# Fitting a minibinder to a HicB-like antitoxin

How does a small protein hold a surface that mixes charges, greasy side chains and bare backbone? Charged and polar groups need partners to replace the water they give up, while nonpolar groups need a close fit. Our target, a bacterial protein containing a HicB-like antitoxin domain, poses both problems at a site built from helix, strands and loops. The binder is a 73-residue minibinder.

Target sequence: MWYCKNVMQSYTYRIIIEPDERNTFHAYVPALPGCHTWGESINQARKNIQDAIDVYIRSLIVDGLDVPQDNGFEFVATVSFTPRTSLKKKSSRRVYA

Starting binder: NEEEIAKKLSPEDKKKLRRMLRENFNSPVEEYKLFKKIMKKIGYSDEEIDKILLKEVKPPRNINTYLTKLLAQ

In silico complex, binder last:
């Protein structure tokens, strides 16, 4: 392995991209703690996190550390509810200290 | 320019930067302190280091983005 050049190793990771408060996008990898980057667009953040993953994995290998696997499952759920009326009204109730 | 910086880094200092990249510090100040310490060790002035940080570490990029570029060399 360490003397076998050109042996392909493939790692698959879930990537999270979310907007942040500065009108940019934050990307991170749950299975790789500390693997974060940013981009001016979703596409830029996607490109940047791929580069960050590559450097992260290479840093683990160079330091003789295990490369974590992403063994997680993900699901998407939609939850719907109807708020009760009066929830948006300002309260006139007395408040005691 | 990052290629020349990477050539000057000792293996021990590269290891520290790789650890900083992988570990999510809660304090950007501590990350910048370590980076500046290493850069000064290889001959960079505070002014040169601040110039790099102002150019390369501004929203949306942070120091991890620059470390990724540096360690890719």
């Amino acid at each position: 392995m360490w003397y076998c050049k050109n042996v392909m190793q493939s790692y698959t990771y879930r990537i999270i991209i979310e907007p942040d408060e500065r009108n940019t996008f934050h990307a991170y990898v749950p299975a790789l703690p500390g693997c974060h980057t940013w981009g001016e667009s979703i596409n830029q953040a996607r490109k940047n996190i791929q580069d960050a993953i590559d450097v992260y994995i290479r840093s683990l290998i160079v330091d003789g550390l295990d490369v974590p696997q992403d063994n997680g499952f993900e699901f998407v759920a939609t939850v719907s509810f109807t708020p009760r009326t009066s929830l948006k009204k300002k309260s006139s109730r007395r408040v005691y200290a | 320019n990052e290629e020349e910086i990477a050539k000057k880094l000792s293996p021990e200092d590269k290891k520290k930067l790789r650890r900083m990249l992988r570990e999510n510090f809660n304090s950007p100040v501590e990350e910048y302190k370590l980076f500046k310490k290493i850069m000064k060790k290889i001959g960079y002035s505070d002014e040169e280091i601040d110039k790099i940080l102002l150019k390369e570490v501004k929203p949306p990029r942070n120091i991890n983005t620059y470390l990724t570029k540096l360690l890719a060399q």

All structures here are computed, and every verdict on binding comes from a prediction about the interface, with nothing measured.

In the starting model, the binder's helix 2 sets Lys15, Arg18 and Arg22 against the target's helical surface around Asp63. Binder loop residues Pro59 and Pro60 lie against a patch formed by the target's Arg22, Thr24 and Trp38, and Thr68 in binder helix 5 rests on target Val55. Each variant is made from, and compared with, the best design so far, called the reference. Edits are always to the binder.

## Val29 to Glu and Thr65 to Ser

Glutamate at 29 and serine at 65 are together predicted to strengthen binding. Position 29, in helix 3, has no lasting contact with the target before or after. In helix 5, Thr65 only grazes target Thr37, whereas serine settles against both Thr37 and Trp38. Dropping a methyl group may allow a closer fit, though the two edits are not tested apart. Both enter the reference.

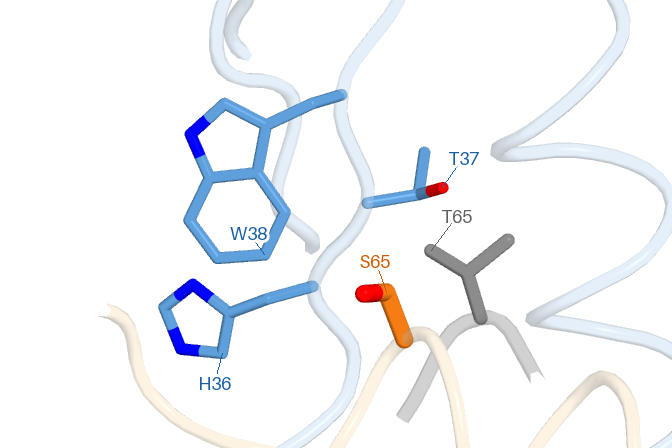
Thr65 to Ser, with the old side chain gray, the new one orange, and target His36, Thr37 and Trp38 blue. Here and below, any dashes link polar atoms that lie close in one sampled model; the discussion ignores those that don't recur across predictions.

## Arg18 to His and Thr68 to Arg

With histidine at 18 and arginine at 68, predicted binding is greatly reduced. In the reference, Arg18 lies against target Ser59, Val62 and Asp63 and forms a salt bridge with that aspartate, while Thr68 fits against target Ala52 and Val55. The variant cannot be placed reliably, so any explanation is an inference: histidine is shorter and mostly uncharged, and arginine may crowd threonine's small nonpolar patch.

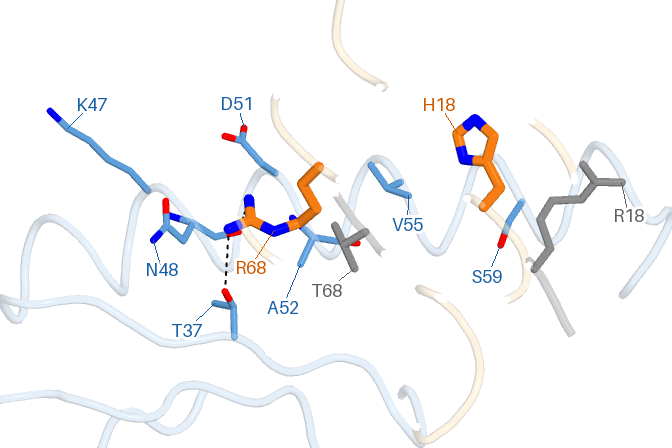
Thr68 to Arg and Arg18 to His, with target residues including Asp51, Ala52, Val55 and Ser59.

## Arg18 to Phe and Asn64 to Met

Pairing phenylalanine at 18 with methionine at 64 is predicted to be strongly deleterious, and no dependable binding mode emerges. Phenylalanine offers nonpolar surface but no charge for target Asp63. Asn64, in helix 5, makes a hydrogen bond to the backbone of target Gly34, which a methionine side chain is unlikely to replace. Either loss could matter.

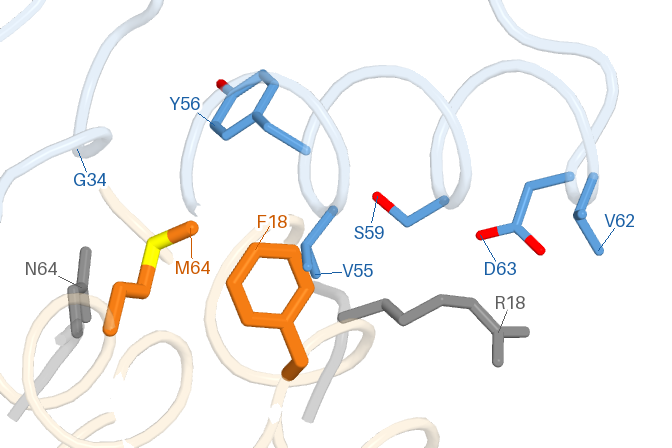
Arg18 to Phe and Asn64 to Met, shown with target Gly34, Ser59, Val62 and Asp63.

## Arg18 to Asn and Asn64 to Gln

Asparagine at 18 plus glutamine at 64 is predicted to weaken binding severely, leaving the binder's position uncertain. Asparagine is polar, but lacks the reach and charge that arginine brings to target Asp63. Glutamine keeps the amide at 64, yet its extra carbon could misalign the hydrogen bond to target Gly34.

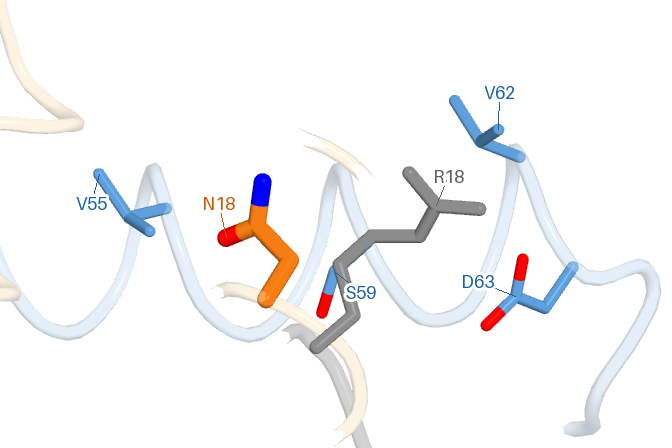
Arg18 to Asn beside target Val55, Ser59, Val62 and Asp63.

## Arg22 to Lys and Ala72 to Lys

Lysines at 22 and 72 leave predicted binding sharply reduced, with no trustworthy model of the complex. In the reference, binder Arg22 leans on target Tyr56 and Leu60, hydrogen bonds to both the side chain and backbone of Ser59, and forms a salt bridge with Asp63. Lysine keeps the charge but probably cannot reproduce the network made by arginine's flat, branched tip. Ala72 only brushes target Val55, though a long charged residue there may also be costly.

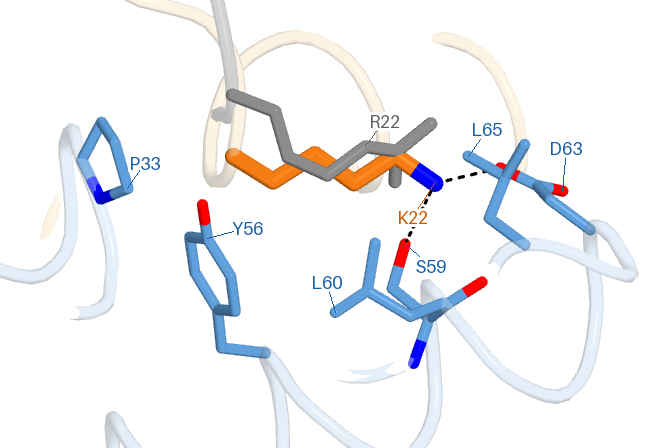
Binder Arg22 to Lys among target Tyr56, Ser59, Leu60 and Asp63.

## Arg18 to Lys and Pro60 to Ala

The variant with lysine at 18 and alanine at 60 is predicted to bind far more weakly, and its placement is unresolved. Pro60 makes only glancing contact with target Arg22 in this reference. Positive charge alone may not substitute for Arg18's fit against target Ser59, Val62 and Asp63, but a change in the loop's shape could contribute too.

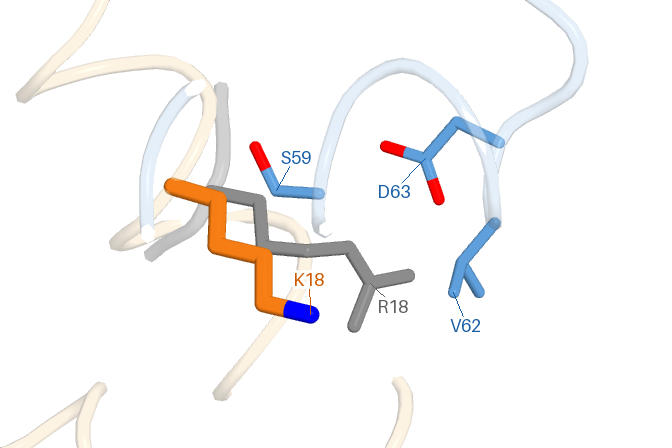
Arg18 to Lys next to target Ser59, Val62 and Asp63.

## Tyr66 to Phe

Changing Tyr66 to Phe, which removes just a hydroxyl group, is predicted to weaken binding. Neither ring keeps in contact with the target from this helix 5 position, so the contacts do not explain the result.

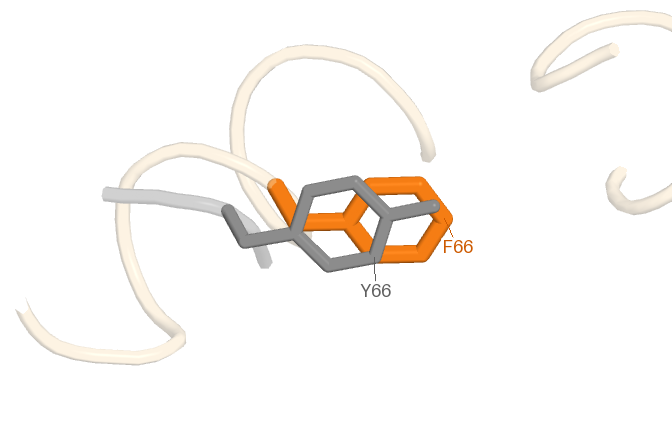
Tyr66 to Phe, with no target residue close enough to draw.

## Asn62 to Leu

Leucine in place of Asn62 is predicted to be neutral. This loop position loses its faint contact with target Trp38. Elsewhere, binder Arg22 gains packing against target Ser59, while binder Arg18 loses its packing against Asp63. The asparagine appears to contribute little, but with nothing gained overall, the edit is not kept.

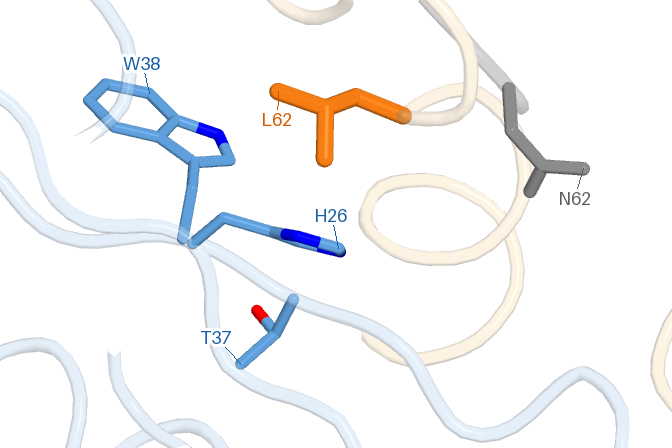
Asn62 to Leu near target His26, Thr37 and Trp38.

## Arg18 to Asn and Pro60 to Ile

Combining asparagine at 18 with isoleucine at 60 is predicted to be highly deleterious. No convincing complex forms in the model. The charge that pairs with target Asp63 is again removed, a plausible cause, although a branched side chain replacing proline near target Arg22 may add its own strain.

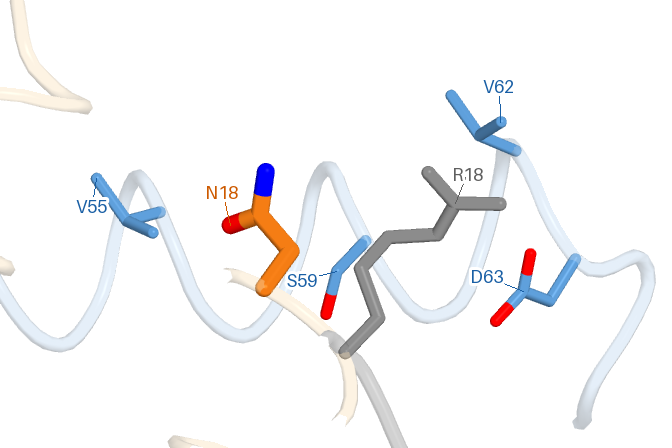
Arg18 to Asn, drawn with target Val55, Ser59, Val62 and Asp63.

## Lys15 to Glu and Arg61 to Phe

With glutamate at 15 and phenylalanine at 61, predicted binding is much reduced, and the binder has no clear docking position. The reference's loop residue Arg61 forms a salt bridge with target Asp20, hydrogen bonds to Thr24, and lies against Trp38 and the like-charged target Arg22. Phenylalanine's ring can make neither polar link. Meanwhile, glutamate puts a negative charge where Lys15 skims target Asp63, which may cause repulsion.

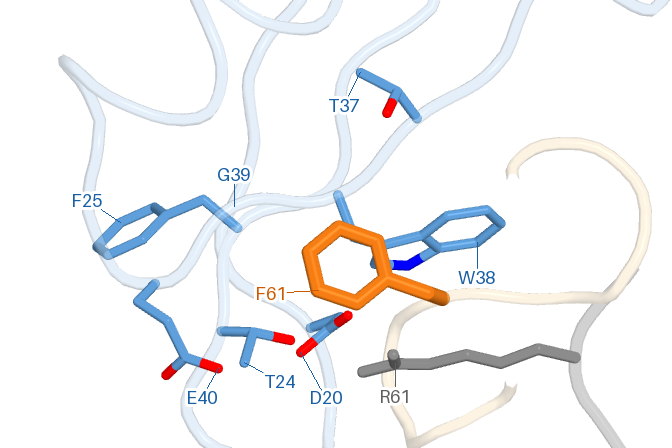
Arg61 to Phe, with the variant laid onto the earlier design's pose, near target Asp20, Thr24 and Trp38.

## Glu23 to Gln and Pro60 to Gly

Glutamine at 23 with glycine at 60 is predicted to be beneficial. Neither new loop residue holds a contact with the target, and Pro60's light touch on target Arg22 disappears, so direct contacts offer no explanation. Glycine may let the loop relax, or removing a negative charge may suit a site with several acidic residues. This variant becomes the reference.

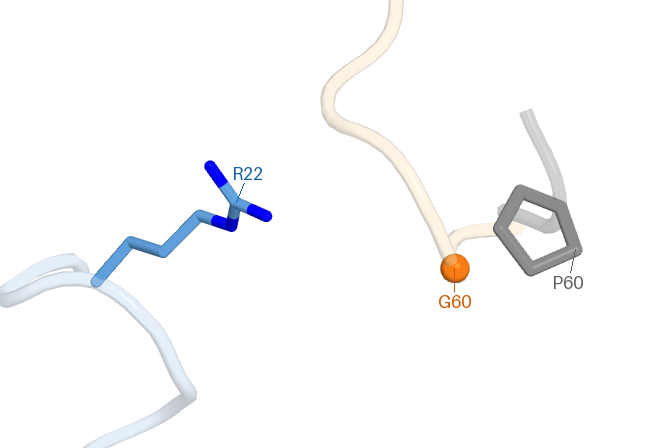
Pro60 to Gly beside the target's Arg22.

## Ser65 to Thr and Lys69 to Glu

Restoring threonine at 65 while placing glutamate at 69 is predicted to weaken binding greatly, and the modelled arrangement becomes unreliable. Ser65 sits against target Thr37, where the returning methyl group may interfere. Lys69 has no persistent target contact, but reversing its charge could disturb helix 5 or the longer-range attraction to the site. Since the starting design docks with threonine, the methyl alone seems an incomplete explanation.

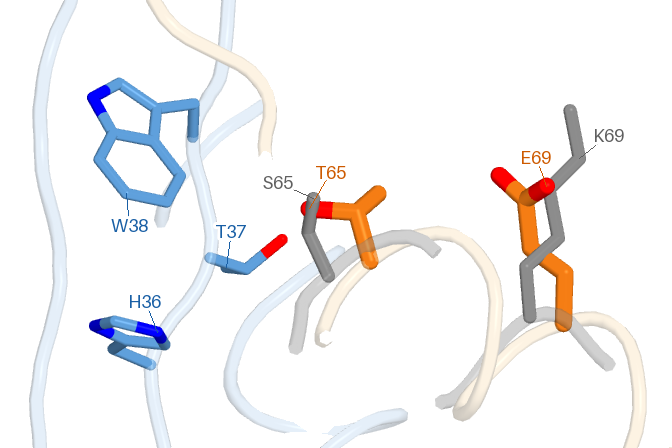
Ser65 to Thr and Lys69 to Glu, with target His36, Thr37 and Trp38.

## Pro28 to Arg

When Pro28 becomes arginine, predicted binding is reduced. This helix 3 position does not engage the target in either form, and binder Asn62 even gains a hydrogen bond to target His36. The contacts leave the loss unexplained, though proline may help shape the binder.

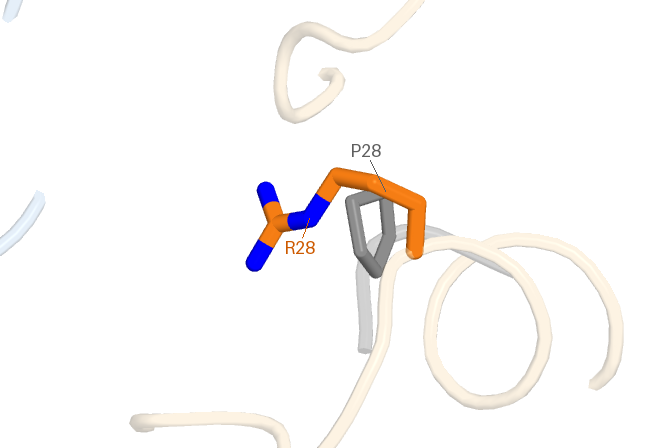
Pro28 to Arg, with no target residue near enough to appear.

## Arg61 to Ile

Isoleucine in place of Arg61 is predicted to be deleterious. It trades the salt bridge with target Asp20 for packing against His26, Thr37 and Trp38. Binder Asn24 also gains contact with target Pro33 and a hydrogen bond to the Gly34 backbone, while binder Ser65 loses its packing on Thr37. The new contacts apparently do not repay those lost.

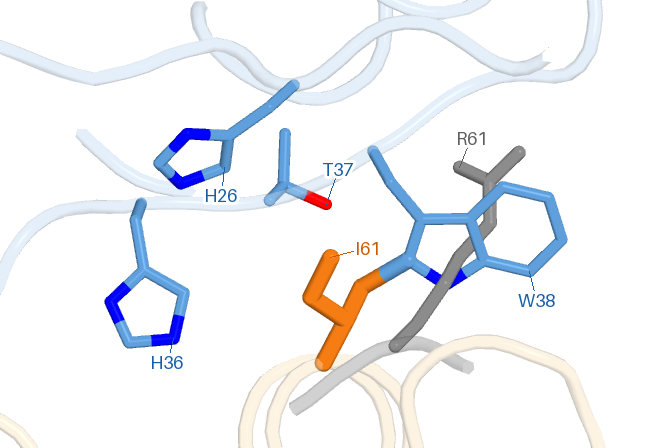
Arg61 to Ile, with the old binder laid onto the new pose, near target His26, His36, Thr37 and Trp38.

## Lys15 to Glu and Glu56 to Val

Glutamate at 15 and valine at 56 bring a steep fall in predicted binding, with no credible placement on the target. Both original contacts are slight: Lys15 with target Asp63, and Glu56, in helix 4, with target Trp38. Repulsion from Asp63 would fit both variants carrying Glu15, though neither tests it alone.

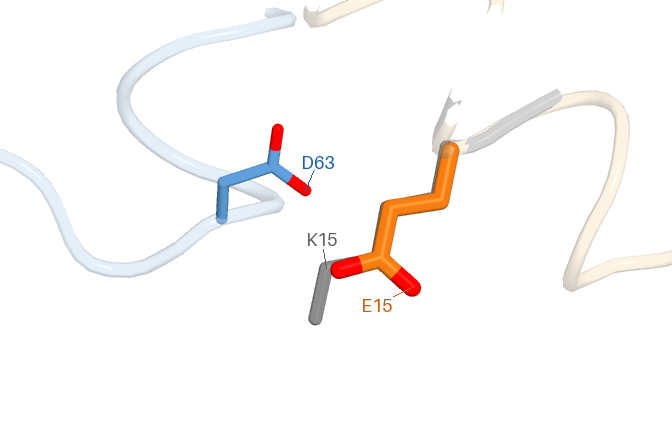
Lys15 to Glu beside target Asp63.

## Asn64 to Tyr and Leu71 to Ser

Tyrosine at 64 alongside serine at 71 is predicted to be severely deleterious, and the geometry of the complex is left in doubt. A bulky ring may not fit where Asn64 bonds to the backbone of target Gly34. Leu71 only just reaches target Val55, but swapping it for a small polar residue could also destabilize helix 5.

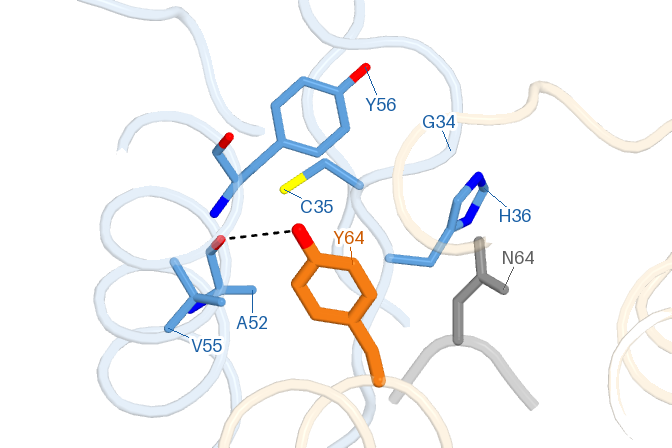
Asn64 to Tyr among target residues including Gly34, His36, Ala52 and Tyr56.

## Arg18 to Lys and Glu29 to Val

Lysine at 18, with valine restored at 29, is predicted to weaken binding drastically. The binder finds no well-defined seat. Glu29 has no regular target contact, so suspicion falls on the loss of arginine's fit around target Asp63, although an indirect effect from position 29 remains possible.

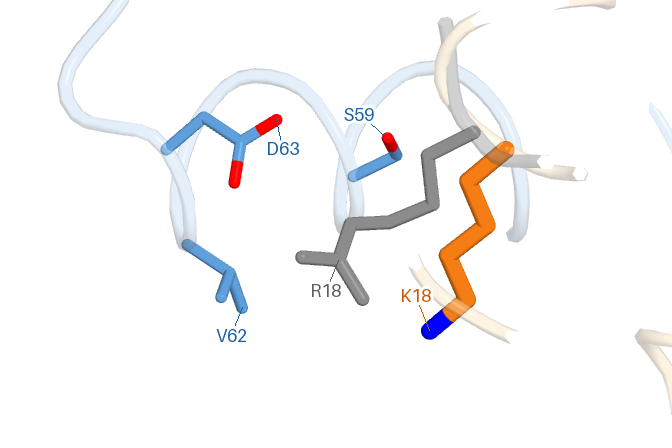
Arg18 to Lys, shown with target Ser59, Val62 and Asp63.

## Asn24 to Leu and Arg61 to Glu

For leucine at 24 with glutamate at 61, predicted binding is heavily reduced, and the new contacts cannot be read with confidence. Asn24 has only a marginal contact with target Pro33 to lose. Glutamate, however, replaces target Asp20's salt bridge partner with a like charge, a likely source of repulsion.

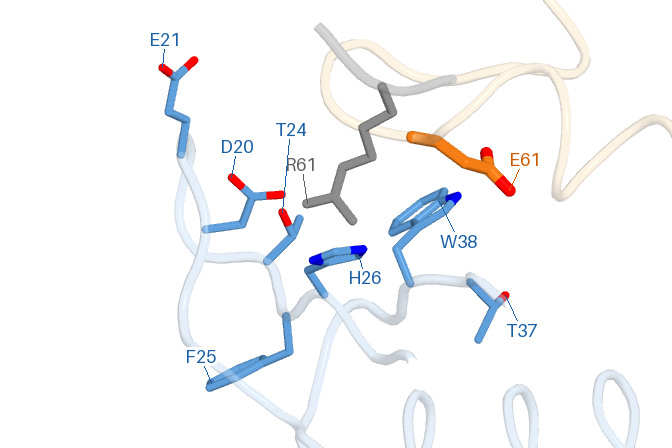
Arg61 to Glu, with the variant laid onto the earlier design's pose, near target Asp20, Glu21, Thr24 and Trp38.

## Asn24 to Trp

Changing Asn24 to Trp is predicted to strengthen binding greatly. Where asparagine merely grazes target Pro33, tryptophan extends from the loop to lie against Gly34, His36 and Trp38. Its broad ring probably covers backbone and aromatic surface that the small amide leaves open. As the only edit, it earns the credit, and it is kept.

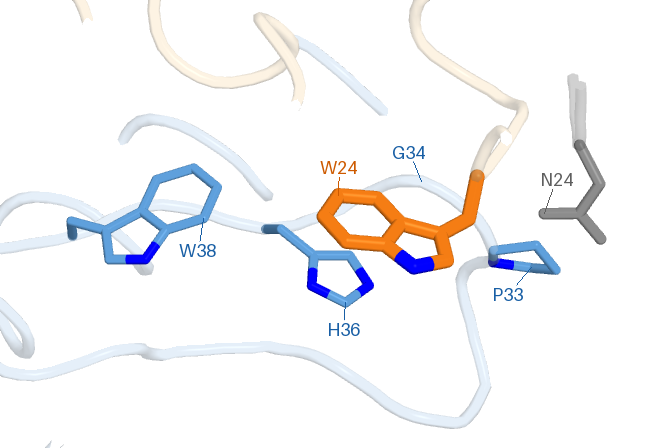
Asn24 to Trp with target Pro33, Gly34, His36 and Trp38.

## The resulting design

The Trp24 variant is the best overall, with a confidently modelled interface and predicted binding far stronger than at the start. It carries Glu23 to Gln, Asn24 to Trp, Val29 to Glu, Pro60 to Gly and Thr65 to Ser.

Final binder: NEEEIAKKLSPEDKKKLRRMLRQWFNSPEEEYKLFKKIMKKIGYSDEEIDKILLKEVKPGRNINSYLTKLLAQ

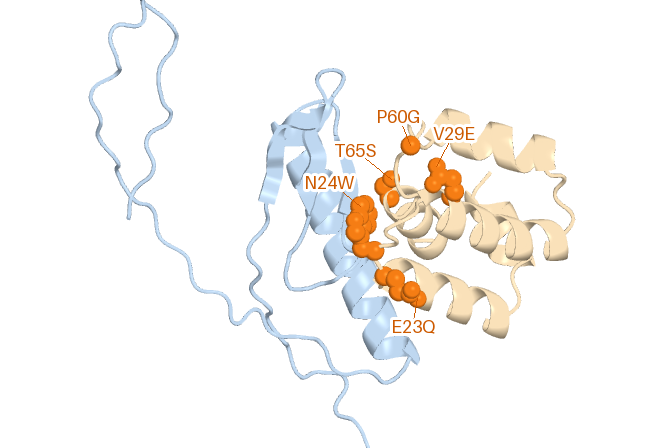
The final complex, with the target pale blue, the binder pale orange, and side chains that differ from the start as orange spheres.

## What this target wants from a binder

On the target's helical surface, the predictions favor positive charge around Asp63, supplied by binder Lys15, Arg18 and Arg22. The arginines combine salt bridges with packing, and every variant replacing either fares far worse, even with lysine, though always alongside a second edit.

Across the target's strands and loops, the predictions favor tryptophan at binder position 24, the clearest single gain, and arginine at 61 to pair with target Asp20. Helix 5 appears best served by compact side chains at the interface: Asn64 for the backbone of target Gly34, Ser65 against Thr37 and Trp38, and Thr68 against Ala52 and Val55.

The paired edits suggest avoiding acidic residues at binder positions 15 and 61, and larger side chains at 64 and 68. The single edits argue against trading the Arg61 salt bridge for nonpolar packing, and for keeping Pro28 and Tyr66, where the replacements tried reduce predicted binding even without direct target contact.